The starting design was a 94-residue minibinder set against a SEL1-like repeat protein from Helicobacter pylori, or possibly one domain of it.

Target: MNGDRVKQDSKKAVALFEKACKLGYKEVCEMVTYKGLCELGHKEACEIFSLEVLCRLSDLKACAMSYDKKKP

Starting design: PSSLKFKSLKEAAEKVEEKIESISKSKLSNIEKIEDQALLMTYFIIQAKKLISKKKTKKLAKTFRKIYLEAIKNKSPKEFKKEFIKAMKKAVKD

Predicted starting complex, target first:
């Protein structure tokens, strides 16, 4: 089933980023979480993931927008 | 942790390109491929901050941002892959 293949392929990408997370790159840990939630159908997480990518690519407006969407 | 330390931007780009090729051959959806590539793009910027100047890293980040914005508009992981690899290779030559 597609779900098993998706999890396995996500595990390979996640494994690379788990090492970055262990080295103290907390923002990478959060990005992996939002990516996973997006793939499970949580559309708000898809928006947050995209904003987090842009934030790390020097888009300061995206940083602010992500922060606002993460507020309870 | 030693697998996250690269001697050069070229070494980092080669490793990232391997992962991009793996994503390209997978049965993931277009959206999932774009998300995985975006994660790798973020990872490459983290490595660039360690390996090249701030000025060159900012230039690369701006180029990457344009590539990513286009990818989420056209939903084409193949075009994203092409432009991402091209930008990494240009950064390595600089």
């Amino acid at each position: 089933m597609n779900g098993d293949r998706v999890k396995q392929d996500s595990k390979k990408a996640v494994a690379l980023f788990e090492k970055a997370c262990k080295l103290g790159y907390k923002e990478v840990c959060e990005m992996v979480t939002y990516k996973g939630l997006c793939e499970l159908g949580h559309k708000e997480a898809c928006e947050i993931f995209s904003l987090e990518v842009l934030c790390r690519l020097s888009d300061l407006k995206a940083c602010a927008m992500s922060y606002d969407k993460k507020k309870p | 942790p030693s697998s996250l330390k690269f001697k050069s931007l070229k070494e980092a780009a080669e490793k990232v390109e391997e992962k991009i090729e793996s994503i390209s051959k997978s049965k993931l959806s277009n959206i999932e491929k774009i998300e995985d590539q975006a994660l790798l793009m973020t990872y490459f910027i983290i490595q660039a901050k360690k390996l090249i100047s701030k000025k060159k890293t900012k230039k690369l980040a701006k180029t990457f941002r344009k590539i990513y914005l286009e990818a989420i508009k056209n939903k084409s992981p193949k075009e994203f892959k092409k432009e991402f690899i091209k930008a990494m290779k240009k950064a390595v030559k600089d």

The binder rested mainly on its second and third helices. The second lay across the target's M31, F49 and V53, with its acidic E32, E35 and D36 near the target's equally acidic E39. The third covered the target's L54 and L57.

All structures and binding effects described here were predicted by computer, and none was measured. Each trial altered the template, meaning the best design so far. Replacement positions always refer to the binder.

## Trial 1: positions 38 and 50

Replacing A with V at position 38 and K with L at position 50 made the modelled interaction much weaker. No reliable pose emerged. A38 had sat against the target's F49 and V53, where a branched side chain may not fit, and leucine could not reproduce K50's hydrogen bond to the target's Y25.

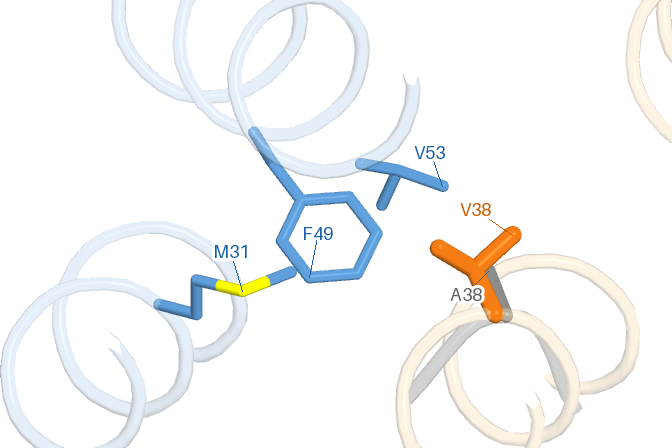
A to V at position 38, laid onto the earlier pose by target M31, F49 and V53, with the old side chain gray, the new one orange and target residues blue. Here and below, any dashes link polar atoms that lie close in one sampled model; some don't hold up in repeat predictions, and the text doesn't count them.

## Trial 2: positions 36 and 40

With D to Y at position 36 and L to Y at position 40, the modelled interaction weakened sharply, and the binder could not be placed with confidence. Tyrosine lacks the charge behind D36's salt bridge to the target's K35, one possible cause. L40 had made no consistent contact.

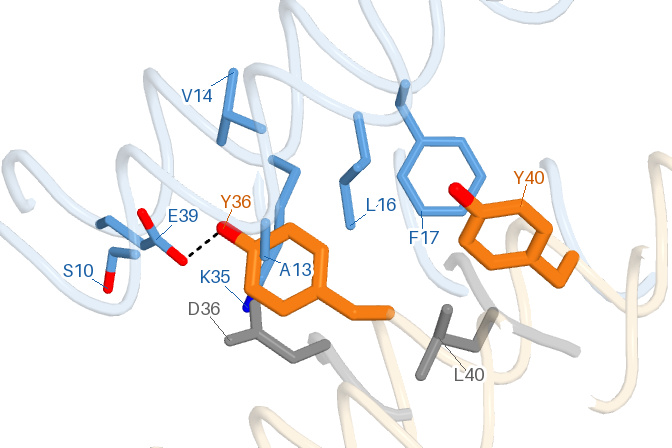
Tyrosines at positions 36 and 40, near target F17, K35 and E39.

## Trial 3: positions 45 and 61

I to Y at position 45 and A to Y at position 61 gave a weaker modelled interaction. Both original residues had touched the target's L57. The tyrosines kept that contact and reached its S58, but the binder shifted, separating M41 from the target's L57 and R65 from its L54. The rings may have crowded this patch.

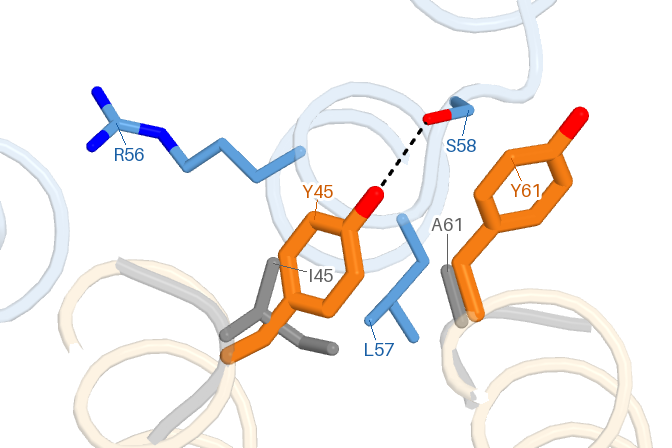
Tyrosines at positions 45 and 61 by target R56, L57 and S58, with the old binder laid onto the new pose.

## Trial 4: positions 38 and 40

A to F at position 38, paired with L to W at position 40, left the modelled interaction far weaker. There was no dependable pose to inspect, but a ring plausibly needed more room than A38 had beside the target's F49 and V53.

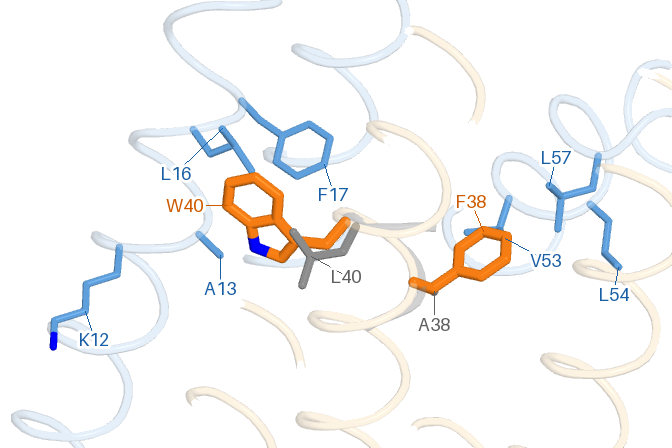
A to F at position 38 and L to W at position 40, laid onto the earlier pose near target L16, F17 and V53.

## Trial 5: positions 38 and 40 again

After A to W at position 38 and L to I at position 40, the modelled interaction was again much weaker, with no trustworthy pose. Every enlargement of A38 had now ended this way, suggesting a tight space, although each came with a second replacement.

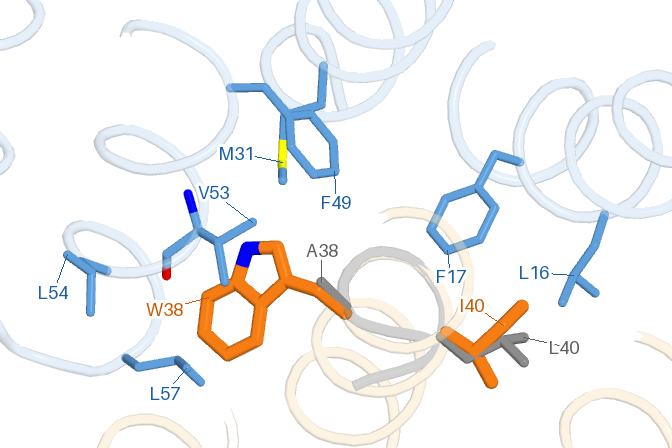
A to W at position 38 and L to I at position 40, laid onto the earlier pose near target F17, F49 and V53.

## Trial 6: positions 35 and 43

E to W at position 35 and Y to V at position 43 strengthened the modelled interaction. E35 had touched the target's K35 and F49 while holding a negative charge near its E39. Tryptophan removed that likely repulsion and spread onto the target's C38, E39 and C46. V43 met the target's Y25, whereas Y43 had lacked a regular partner. Either could have helped, and this variant became the template.

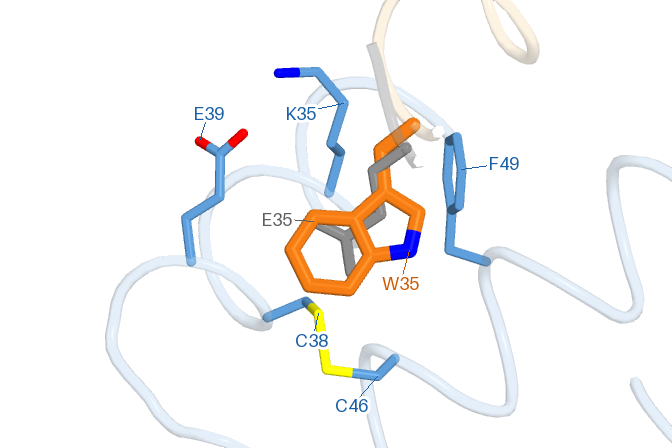
E to W at position 35, with target K35, C38, E39, C46 and F49.

## Trial 7: positions 32 and 36

Changing E to F at position 32 and D to W at position 36 greatly weakened the modelled interaction. F32 lay against the target's E39 and W36 against its F17. Both acids near E39 were gone, but so was the salt bridge to the target's K35, and W35, V42's predecessor T42 and Y68 of the binder each lost a contact. Those losses apparently outweighed any relief.

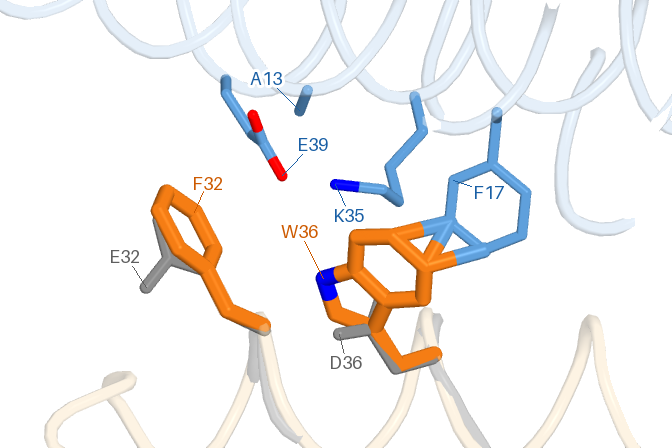
E to F at position 32 and D to W at position 36 near target F17, K35 and E39, with the old binder laid onto the new pose.

## Trial 8: positions 35 and 69

W to F at position 35 and L to Y at position 69 left the modelled interaction about the same. F35 kept the target's K35 and F49 but no longer reached C38, E39 or C46, while Y69 touched the target's L54 as leucine had. A smaller ring seemed adequate at position 35. The template stayed as it was.

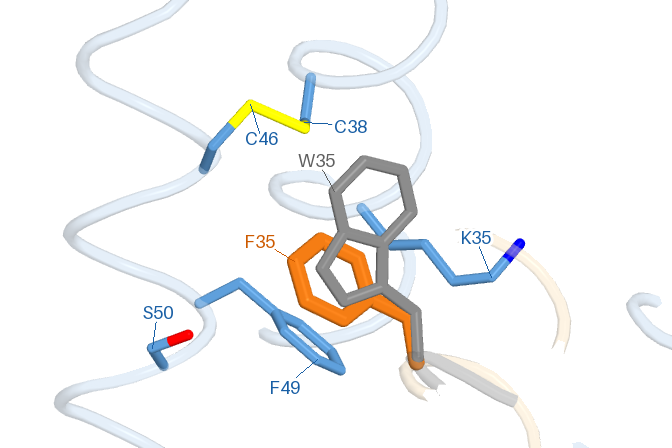
W to F at position 35 near target K35 and F49, with the old binder laid onto the new pose.

## Trial 9: positions 19 and 42

With K to A at position 19 and T to V at position 42, the modelled interaction grew stronger. The binder's K19, in its first helix, had only grazed the target's Y25. In the shifted pose, A19 met the target's K12 and A13, and the binder's S22 hydrogen-bonded to the backbone of target K11. Valine swapped threonine's hydroxyl for a methyl group, keeping the target's M31 and R56 and adding V53, a plausible fit for this largely nonpolar spot. Both replacements were carried forward.

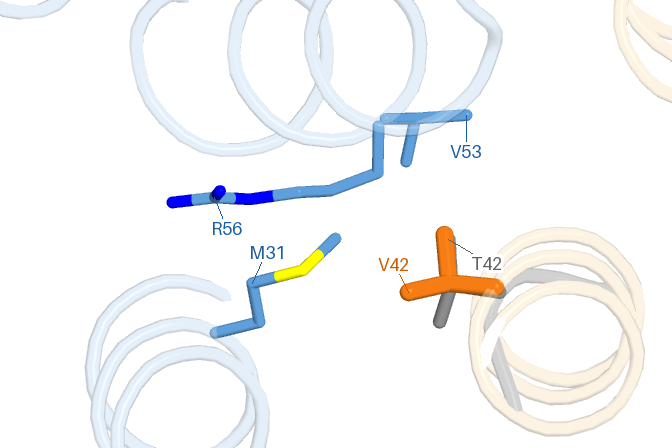
T to V at position 42 by target M31, V53 and R56, with the old binder laid onto the new pose.

## Trial 10: positions 39 and 68

L to P at position 39 and Y to Q at position 68 produced a far weaker modelled interaction. P39 still touched the target's F17 and F49 but lost M31, and proline tends to disrupt helices. Q68 stayed on the target's V53 and L54 without tyrosine's hydrogen bond to S50. Either could explain the drop.

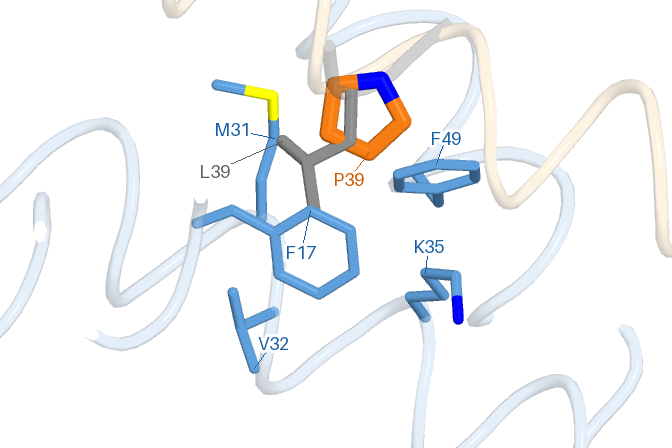
L to P at position 39, with target F17, M31 and F49.

## Trial 11: positions 36 and 61

When D became F at position 36 and A became M at position 61, the modelled interaction weakened greatly. F36 touched the target's A13, F17 and K35 but could form no salt bridge, and M61 extended from the target's L57 to S58. The pose moved, pulling the binder's A19 off the target's K12 and A13. Added bulk may have displaced the first helix.

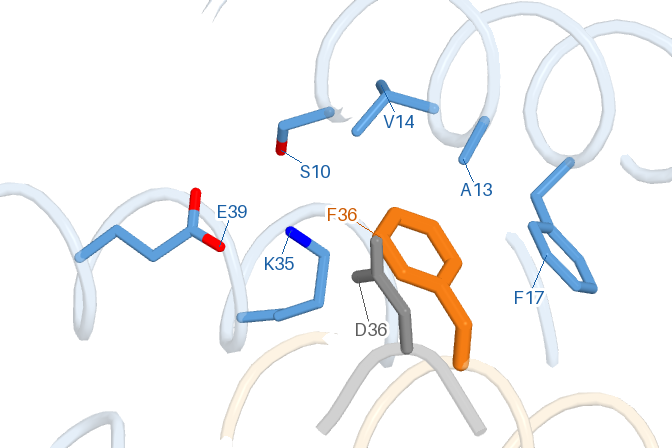
D to F at position 36, near target A13, F17 and K35.

## Trial 12: positions 65 and 68

R to Y at position 65 with Y to D at position 68 made the modelled interaction much weaker. Y65 hydrogen-bonded to the target's D59 but lost arginine's bonds to the backbone of L57 and S58. D68 lost the bond to the target's S50 and scarcely reached V53 and L54, nonpolar residues that probably suit a short acid poorly.

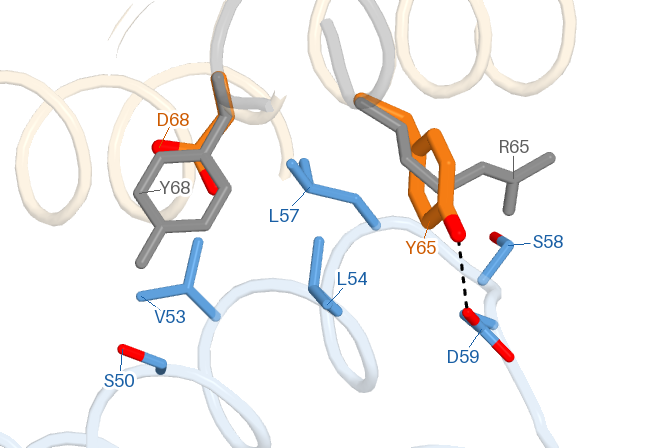
R to Y at position 65 and Y to D at position 68, with target S50, V53, L54 and D59.

## Trial 13: positions 38 and 39

A to G at position 38 and L to M at position 39 left the modelled interaction essentially unchanged. Glycine nearly lost touch with the target's V53. Methionine kept leucine's contacts with the target's F17, M31 and F49 and added V32 and K35, perhaps compensating. Neither replacement was kept.

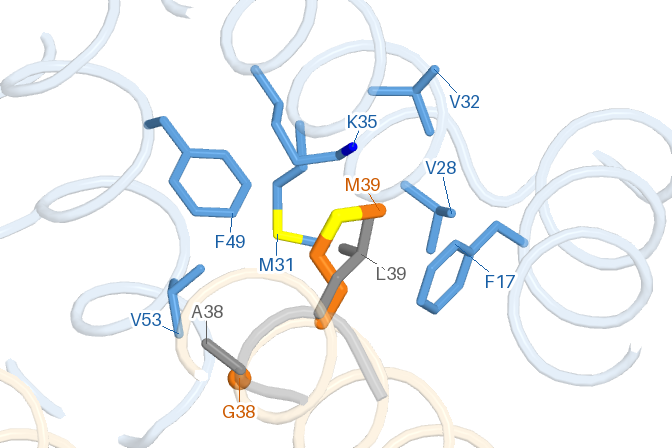
A to G at position 38 and L to M at position 39, with target F17, M31, F49 and V53.

## Trial 14: positions 18 and 32

Following E to D at position 18 and E to R at position 32, the modelled interaction got stronger. The shorter D18 gave up a salt bridge to the target's K12. R32 removed a negative charge near the target's E39, rested against that residue and hydrogen-bonded to its backbone. Arginine looked the likelier contributor, though it was not tested alone. This variant became the template.

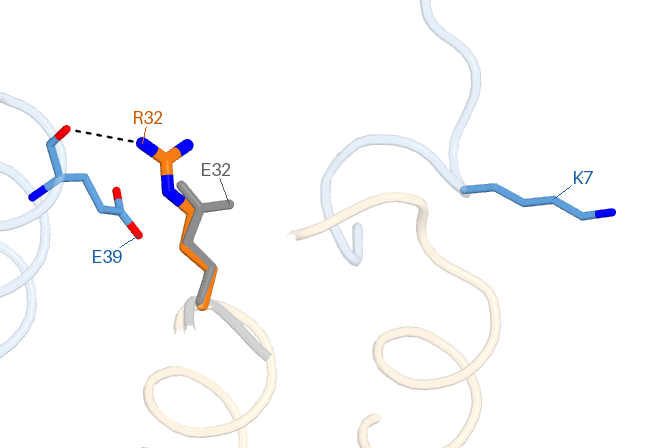
E to R at position 32, with target K7 and E39.

## Trial 15: positions 36 and 46

D to Q at position 36 and I to E at position 46 weakened the modelled interaction considerably. Q36 preserved aspartate's contact with the target's F17 and hydrogen bond to S10, but not the salt bridge to K35. E46 kept the target's Y25 and lost E27, possibly through charge repulsion.

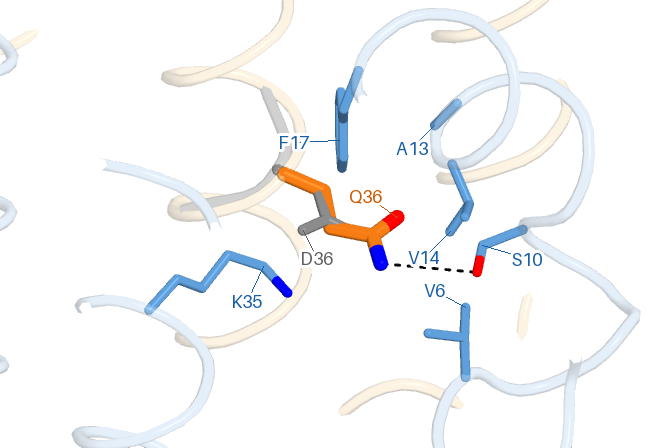
D to Q at position 36, near target S10, F17 and K35.

## Trial 16: positions 46 and 65

I to E at position 46, this time with R to K at position 65, resulted in a weaker modelled interaction. E46 again lost the target's E27. K65 formed a salt bridge with the target's D59 but gave up L54 and the backbone bonds to L57 and S58, suggesting that positive charge alone could not stand in for arginine.

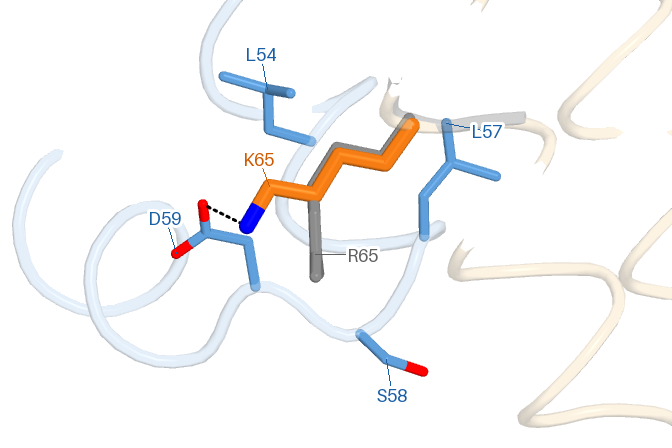
R to K at position 65, with target L54, L57, S58 and D59.

## What this target wants from a binder

The best design came from trial 14 and combined the replacements of trials 6, 9 and 14. Its modelled interaction was much stronger than the starting design's, with a confidently predicted interface.

Final design: PSSLKFKSLKEAAEKVEDAIESISKSKLSNIRKIWDQALLMVVFIIQAKKLISKKKTKKLAKTFRKIYLEAIKNKSPKEFKKEFIKAMKKAVKD

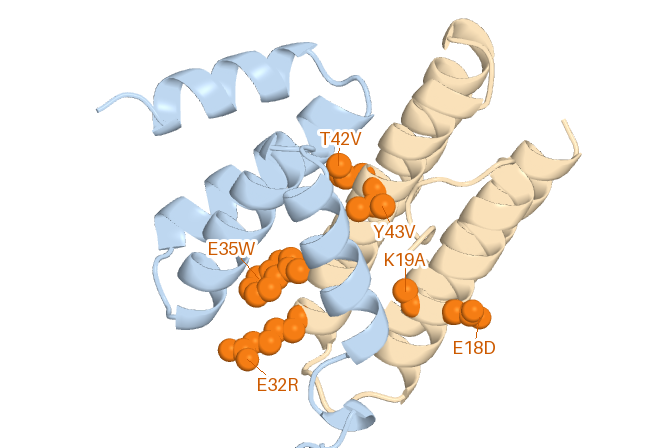
The final complex, with the target pale blue, the binder pale orange and side chains that differ from the start as orange spheres.

Because replacements came in pairs, preferences at single positions remain inferences. Along the binder's second helix, the predictions favored a nonpolar core over the target's F17, M31, F49 and V53: an aromatic ring at position 35, a tiny residue at 38, leucine or methionine at 39 and valine at 42. Near the target's E39 they favored arginine at position 32, yet also retained D36, whose salt bridge to the target's K35 was absent from every replacement with a usable pose.

On the third helix, the predictions favored A61 against the target's L57, R65 bonding to the nearby backbone, and Y68 covering the target's V53 and L54 while bonding to S50. On the first, they favored A19 beside the target's K12 and A13. They argued against extra bulk at binder positions 38 and 61, proline at 39, acids at 46 and 68, and giving up the aspartate at 36.